The binder in this study covers a patch of short strands and loops on a 115-residue sequence from the methionine--tRNA ligase of Eubacteriales. The patch mixes hydrophobic, polar and charged side chains and takes in the start of the target chain.

The target sequence is: MTKTKNDSIITYNDYMKLNLRIGKIIECEEVKKSKKLLCFKVRIGNRTRQILSGIKGYYEMDELVGKQVLVLENIQPATMAGMQSEGVILSAEDSEGNLALLVPDKNVDTGAEVY

The starting design is a 65-residue minibinder with three strands followed by two helices: PRVRPFRRGGRRMAEITVAGRTFEIEVPPDLAAFLHEQTAAEFREREGFTDADIAELEDVFLELF

A model of the two together, with the target as the first chain:
Amino acid sequence: MTKTKNDSIITYNDYMKLNLRIGKIIECEEVKKSKKLLCFKVRIGNRTRQILSGIKGYYEMDELVGKQVLVLENIQPATMAGMQSEGVILSAEDSEGNLALLVPDKNVDTGAEVY
Amino acid sequence: PRVRPFRRGGRRMAEITVAGRTFEIEVPPDLAAFLHEQTAAEFREREGFTDADIAELEDVFLELF
């Protein structure tokens, strides 16, 4: 029930299992009955993925549309509130509770591979 | 209260109450749906939760997230 990051060393092949890509948020909607969940449509190359994330209180919804984000795409989809999440928009949170999305320093084409 | 957020060592946590039982979970905002599915599977297997209990768990997650 508690998820804790594993400090074990991974191999190069383990790292390459992660399909990390840059996506662009093209739509953002609230999720009913939830105060923090947002439902994103994220363009990744020629694909569009629906992704749920509980970051509403950290960003205004209109500043999120058009934003480039770091996405883990090849996670097994999960369902919550009848909605499917098809990836993870990666973020970082410090010990003071500040949350920031991980973004490319410069704009790149949607679907750009991340190494 | 069936959801009580707190912090442990800088990590976002919650104490949740579902089906009359209390549990602690870690609450990463970007993993809400994945955490929900993993928790539901564990509760069915290890705590004997019924479909009704799992529906209650989802409502608790919607309060939490």
């Amino acid at each position: 029930m508690t998820k804790t990051k594993n400090d074990s060393i991974i191999t190069y092949n383990d790292y390459m299992k992660l399909n990390l890509r840059i996506g662009k948020i093209i739509e953002c909607e609230e999720v009913k009955k939830s105060k923090k969940l947002l439902c994103f449509k994220v363009r990744i190359g020629n694909r569009t993925r629906q992704i749920l994330s509980g970051i509403k209180g950290y960003y205004e919804m209109d500043e999120l549309v058009g934003k480039q984000v770091l996405v883990l795409e090849n996670i097994q989809p999960a369902t919550m509130a009848g909605m499917q999440s098809e990836g993870v928009i990666l973020s970082a949170e410090d010990s003071e509770g500040n949350l920031a999305l991980l973004v490319p320093d410069k704009n790149v084409d949607t679907g750009a591979e991340v190494y | 209260p069936r959801v009580r957020p707190f912090r442990r060592g800088g990590r976002r946590m919650a104490e949740i109450t579902v089906a009359g039982r209390t549990f602690e979970i870690e609450v990463p905002p970007d993993l809400a749906a994945f955490l929900h599915e993993q928790t539901a599977a564990e509760f069915r297997e290890r705590e004997g939760f019924t479909d009704a209990d799992i529906a209650e768990l989802e409502d608790v997650f919607l309060e939490l997230f």

All structures and outcomes here come from a structural model, so they are plausible predictions that no experiment has verified. Each candidate makes one or two replacements in the reference, meaning the best design so far, and is compared with it. Replacements are always in the binder.

What does leucine do in place of Phe61, in the second helix? The candidate ranks worse. Phe61 rests against the target's Met80, and with leucine the model cannot place the binder confidently. Leucine is also hydrophobic, but it probably offers the methionine less surface than a flat aromatic ring does.

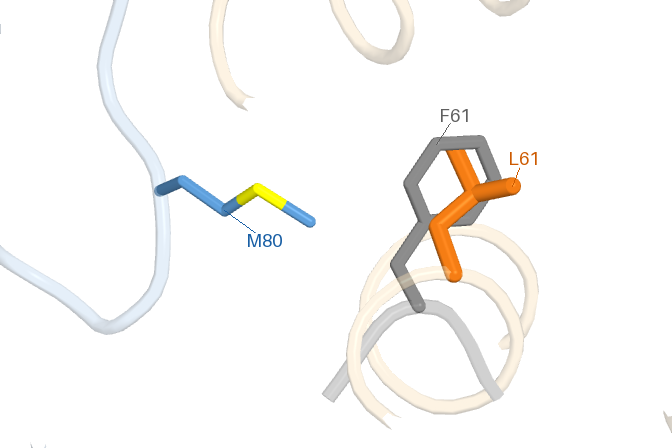
Leucine in place of Phe61 near Met80, with the old side chain gray, the new one orange and target residues blue. The close-ups each come from a single predicted structure, whose polar contacts are dashed; the text follows the consensus of the predictions, so the two can differ.

How does arginine fare in place of Glu37, in the first helix? The binder becomes far less likely to bind, by the model. Glu37 lies against the target's Ala78 and hydrogen-bonds to the backbone of Thr79, while the arginine version has no reliable pose. A carboxylate can accept a hydrogen bond from a backbone NH, a job that arginine's side chain cannot take over.

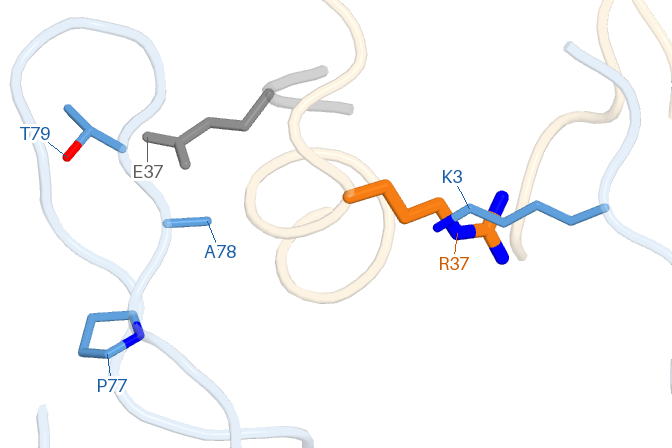
Arginine in place of Glu37, laid onto the earlier pose, with the target's Lys3, Pro77, Ala78 and Thr79.

What about asparagine in place of Glu26, in the third strand? The ranking hardly moves. Glu26 only grazes the target's first four residues, and asparagine just brushes Lys3, so the negative charge seems to contribute little.

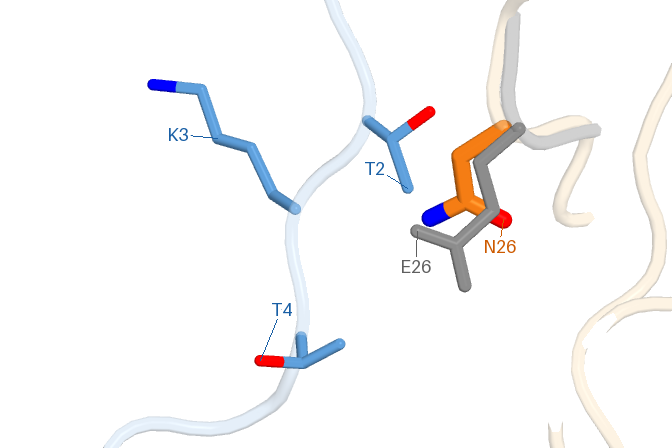
Asparagine in place of Glu26, beside the target's Thr2, Lys3 and Thr4.

What happens with arginine in place of Glu58, in the second helix? A much weaker binder is expected. Glu58 hydrogen-bonds to the backbone of the target's Ala81, and the model finds no convincing arrangement with arginine. As at position 37, the likely cause is that an acceptor has become a long, positively charged donor.

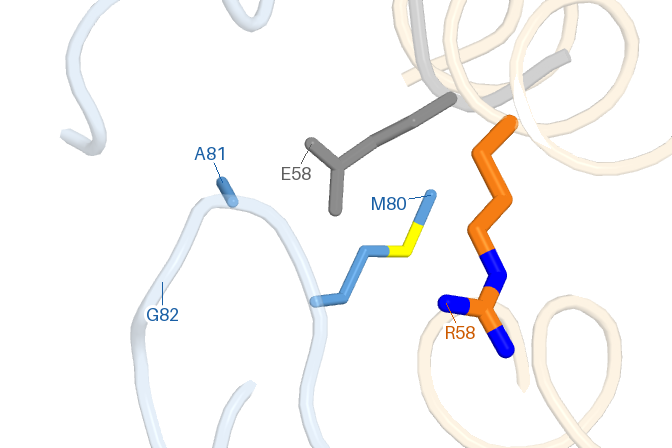
Arginine in place of Glu58, near the target's Met80, Ala81 and Gly82.

How do leucine in place of Ala32 and tryptophan in place of Phe43 work together in the first helix? The pair ranks far worse. Ala32 lightly touches the target's Leu37 and Met80, and Phe43 leans on Met1. With both enlarged, the pose becomes uncertain. Crowding is a reasonable guess, but neither replacement can be blamed individually.

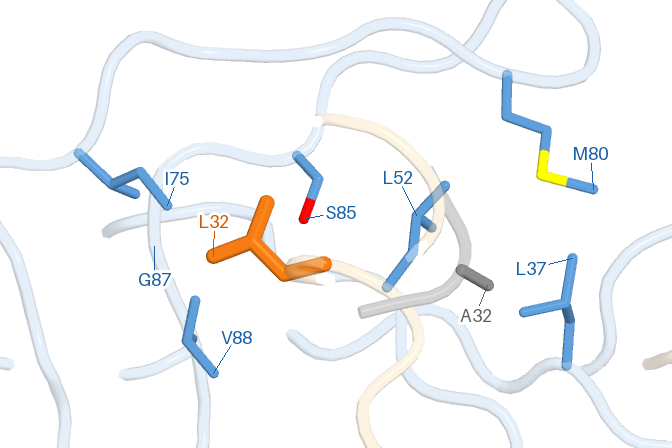
Leucine in place of Ala32, laid onto the earlier pose, with target residues including Leu37, Leu52, Met80 and Val88.

What does aspartate bring in place of Glu26? Predicted affinity is essentially unchanged. The shorter acid turns a glancing contact into a hydrogen bond with the backbone of the target's Lys3, and the binder's Arg11 gains a bond to that backbone too. Chain ends are often mobile and exposed to water, which may be why these bonds earn so little.

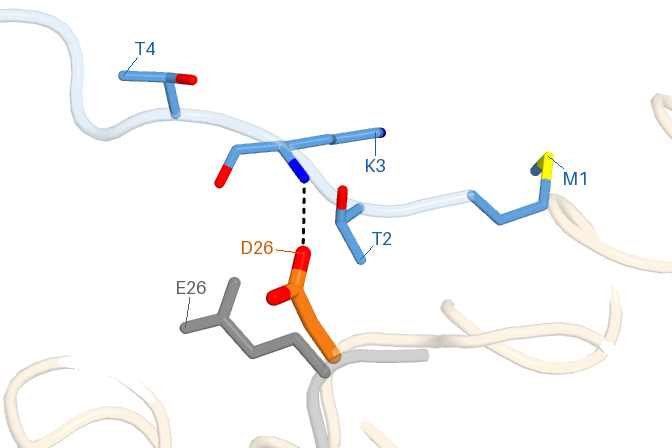
Aspartate in place of Glu26, alongside the target's Met1 through Thr4.

What comes of tryptophan in place of Arg11, in the second strand, together with valine in place of Glu26? The candidate ranks about level with the reference. Both original residues merely skim the start of the target chain. Tryptophan now lies against the target's Thr4 and Lys5, and valine against Thr2, yet the closer fit brings no net benefit.

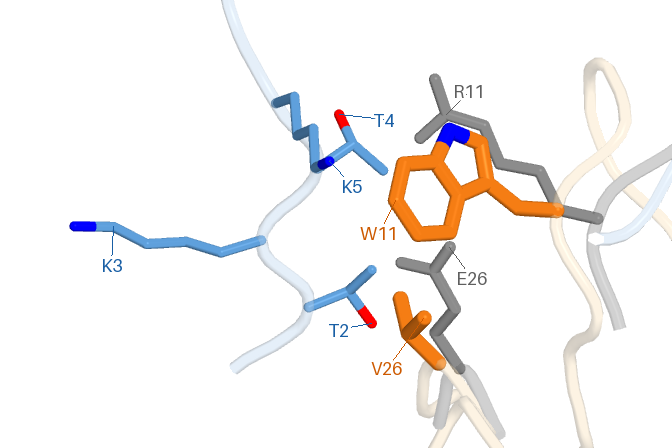
Tryptophan in place of Arg11 and valine in place of Glu26, with the target's Thr2 through Lys5.

Does valine in place of Ile25, in the third strand, make a difference? The model finds binding about as likely as before. Ile25 has only a faint contact with the target's Met1, and valine has no lasting one. Both are branched hydrophobic residues that suit a strand, so little is given up.

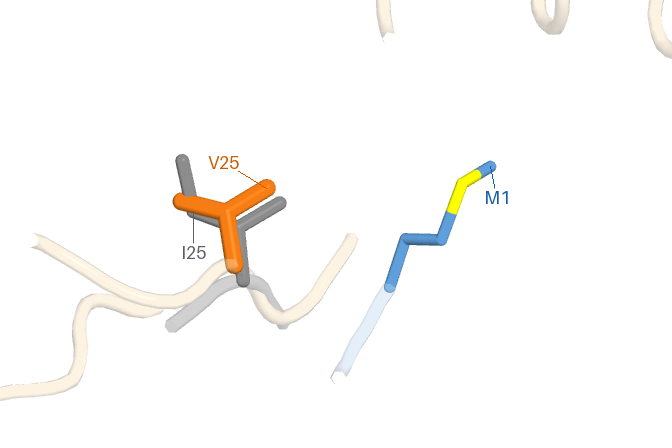
Valine in place of Ile25, near the target's Met1.

What is the effect of glycine in place of Leu62, in the second helix? It is expected to reduce affinity sharply. Leu62 nestles against the target's Lys33 and Met80, and without it the model cannot settle on a complex. Glycine removes that hydrophobic contact and also tends to loosen helices, and either effect could matter.

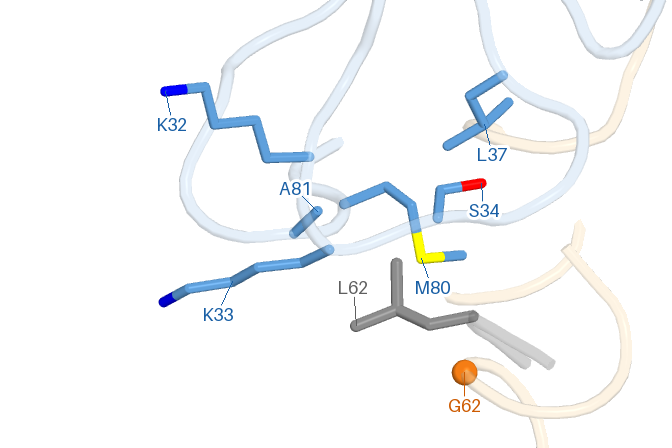
Glycine in place of Leu62, with target residues including Lys33, Leu37, Met80 and Ala81.

How does methionine do in place of Arg12, in the second strand? It ranks far worse. Arg12 forms a salt bridge with the target's Glu93 and a hydrogen bond with Tyr58. Methionine has much of arginine's length but lacks its charge and donor groups, which probably explains why no dependable pose emerges.

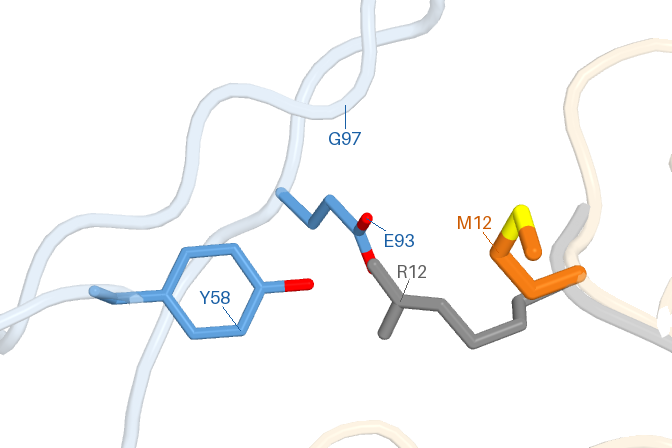
Methionine in place of Arg12, laid onto the earlier pose, with the target's Tyr58, Glu93 and Gly97.

What about tyrosine in place of Glu47, in the first helix? No real change in affinity is expected. Glu47 is only just within reach of the target's Met1, and tyrosine makes no consistent contact. Elsewhere, the binder's Leu62 gains contact with the target's Ser34 and Phe43 loses Met1. None of the replacements so far is kept, so the starting design is still the reference.

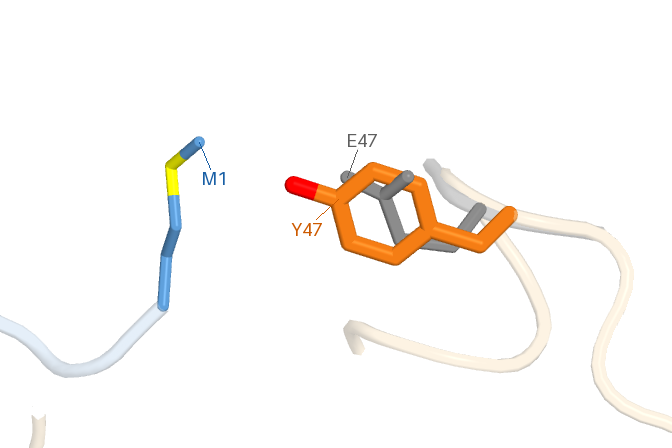
Tyrosine in place of Glu47, near the target's Met1.

What does phenylalanine do in place of His36, in the first helix? It is expected to enhance affinity, and this candidate becomes the reference. Both rings sit against the target's Met80, so the difference probably lies in the quality of the contact. A nonpolar aromatic face suits methionine well, and it has no polar nitrogens to strip of water on burial.

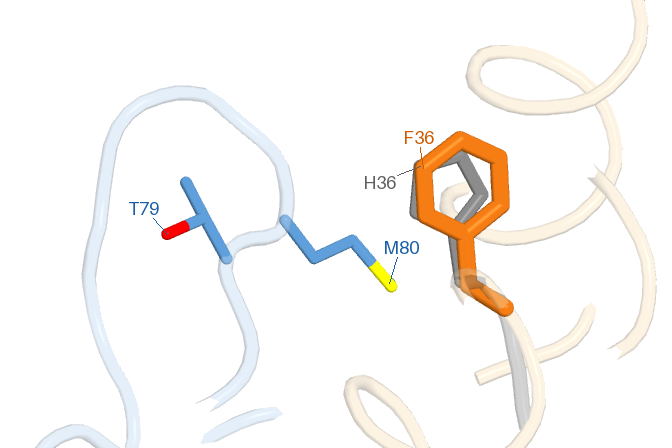
Phenylalanine in place of His36, beside the target's Thr79 and Met80.

How does isoleucine fare in place of Gln38, in the same helix? The candidate ranks worse and is set aside. Neither isoleucine nor the reference's glutamine keeps steady contact with the target, but the binder's Leu62 loses its hold on Met80. The effect may be indirect, and the contacts do not show how it arises.

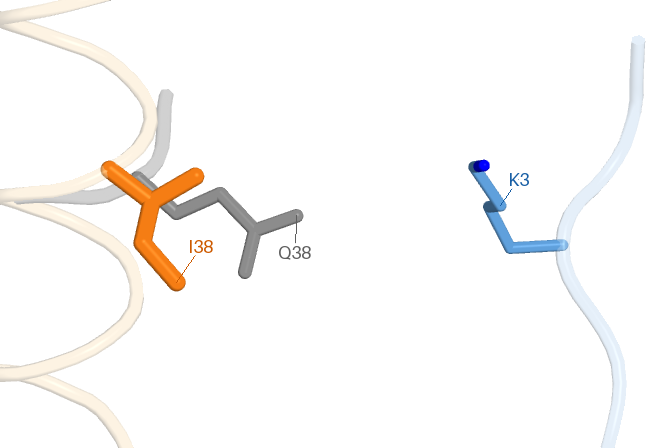
Isoleucine in place of Gln38, near the target's Lys3.

What happens with phenylalanine in place of Ala33, also in the first helix? The model rates it less likely to bind. Alanine touches the target's Ala78, whereas the ring also reaches Leu37, Leu52, Thr79, Met80, Met83 and Ser85, and the binder's Glu58 moves against Met80 and Ala81.

In exchange, the binder's Asp30, Phe34 and Leu62 lose contact with the target's Val88, Pro77 and Lys33, respectively. The bulky ring seems to gain its contacts by shifting the rest of the interface, and alanine stays.

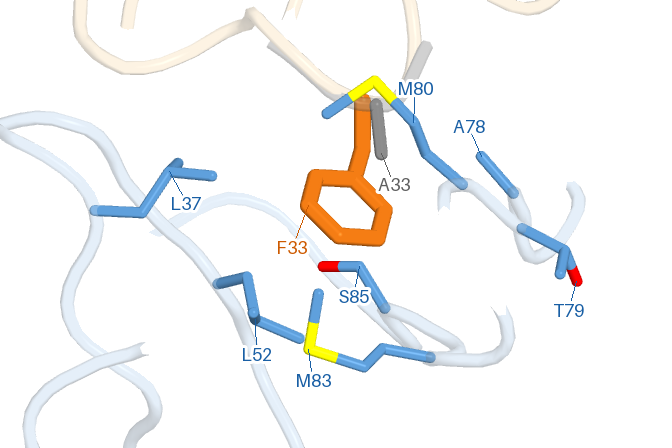
Phenylalanine in place of Ala33, among target residues including Leu37, Leu52, Ala78, Met80 and Ser85.

What does serine do in place of Asp30, in the loop before the first helix? A stronger binder is expected, and serine joins Phe36 in the reference. Asp30 lies against the target's Val88 and hydrogen-bonds to both the side chain and backbone of Ser91. Serine only brushes these residues, along with Leu52, Ser53 and Ile89. The contacts alone do not explain the gain, though burying a charge among largely hydrophobic neighbors may cost more than aspartate's bonds repay.

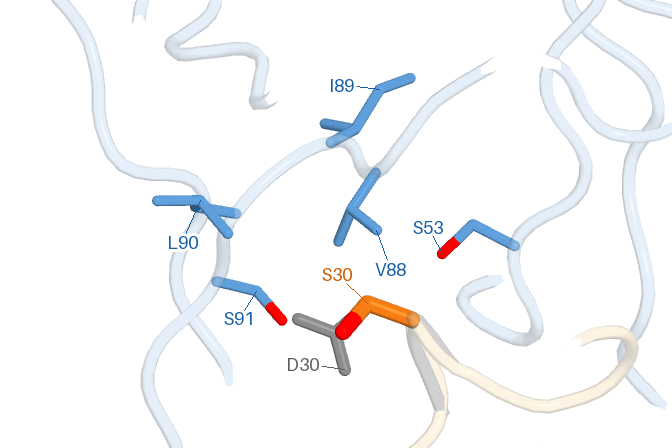
Serine in place of Asp30, with target residues including Ser53, Val88, Ile89 and Ser91.

What comes of leucine in place of Arg11 together with histidine in place of Arg12? The pair ranks worse and is not kept. Leucine gives up Arg11's slight contact with the target's Thr4. Histidine hydrogen-bonds to the target's Tyr58 and Glu93 and lies against the latter, but the salt bridge is gone. Losing that charge pair would fit the methionine result, although the leucine may share responsibility.

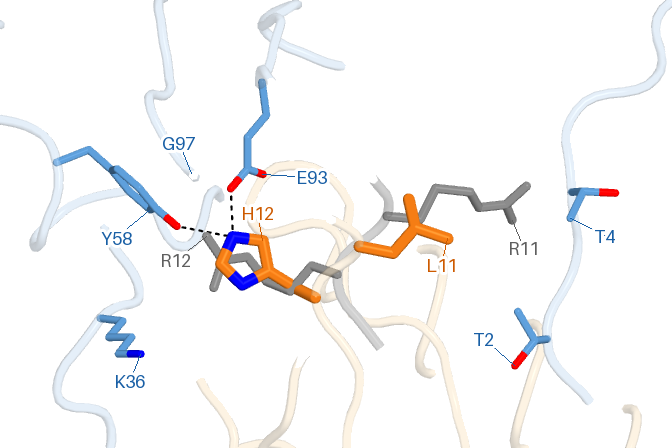
Leucine in place of Arg11 and histidine in place of Arg12, with target residues including Thr4, Tyr58 and Glu93.

How do proline in place of Ala33 and tyrosine in place of Glu37 work together? They are expected to reduce affinity, and the reference stands. Position 33 trades the target's Ala78 for Met80 and Ser85. Tyrosine lies along the target's Gln76 and Ala78 but lacks glutamate's bond to the Thr79 backbone. That loss could be the cause, as could proline straining the helix, and this candidate cannot separate the two.

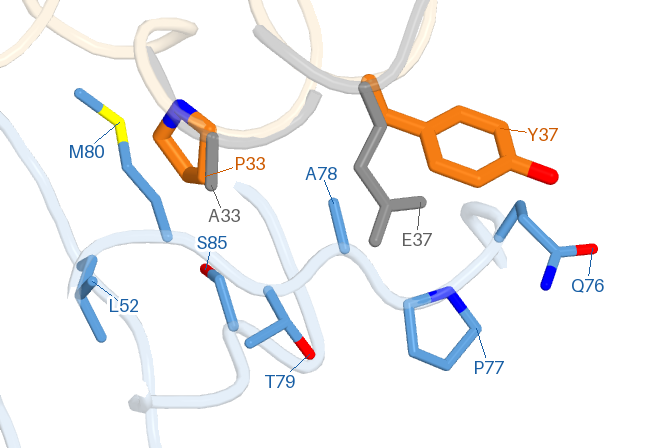
Proline in place of Ala33 and tyrosine in place of Glu37, with target residues including Gln76, Ala78, Thr79 and Met80.

What about phenylalanine in place of Pro28, in the loop after the third strand, together with histidine in place of Phe34, in the first helix? The candidate ranks better, and both replacements are kept. Pro28 has no lasting target contact, and its successor only grazes Lys3. Histidine retains Phe34's contacts with the target's Ile75, Ala78 and Ser85, gives up Pro77, Gly87 and Val88, and adds a hydrogen bond to the backbone of Gln76. A ring that both fits and bonds may suit this spot, but neither replacement is tested alone.

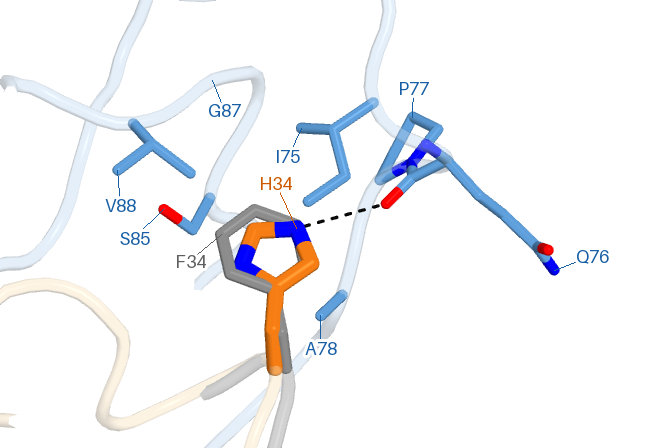
Phenylalanine in place of Pro28 and histidine in place of Phe34, with target residues including Ile75, Gln76, Ala78 and Ser85.

The best design overall therefore carries Phe28, Ser30, His34 and Phe36. It ranks far better than the starting design, and the model is confident of its interface.

Its sequence is: PRVRPFRRGGRRMAEITVAGRTFEIEVFPSLAAHLFEQTAAEFREREGFTDADIAELEDVFLELF

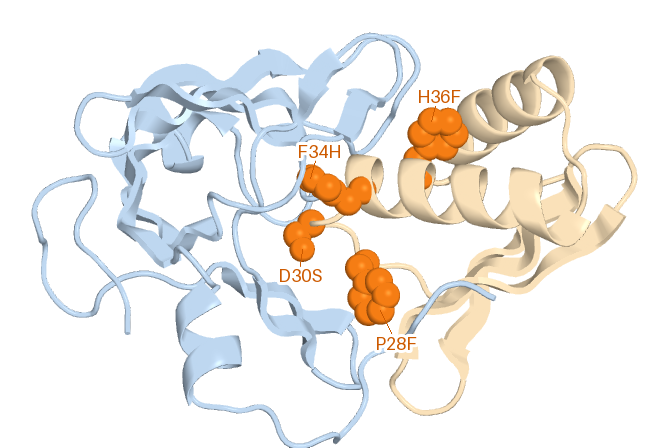
The whole final complex, with the target pale blue, the binder pale orange and the side chains that differ from the start as orange spheres.

The predictions favor a binder that surrounds the target's Met80 with hydrophobic side chains: phenylalanine at positions 36 and 61, and leucine at 62. They also favor glutamates at 37 and 58 to meet the target backbone at Thr79 and Ala81, and arginine at 12 to engage Glu93 and Tyr58. Small residues do best at 30 and 33, serine and alanine respectively, and histidine at 34 is favored in combination with phenylalanine at 28.

Other contacts persist in the model without having been tested. The binder's Arg7 pairs with the target's Glu93, its Leu31 touches Val88, and its Pro29 and Phe65 form backbone bonds with the loops around Gly54 and Lys36.

The predictions argue against arginine at 37 or 58, removing the charge at 12, shrinking 61 or 62, a bulky ring at 33 and isoleucine at 38. Extra contacts with the start of the target chain offer little by themselves, and throughout this interface the chemistry of a contact appears to matter more than how much surface it touches.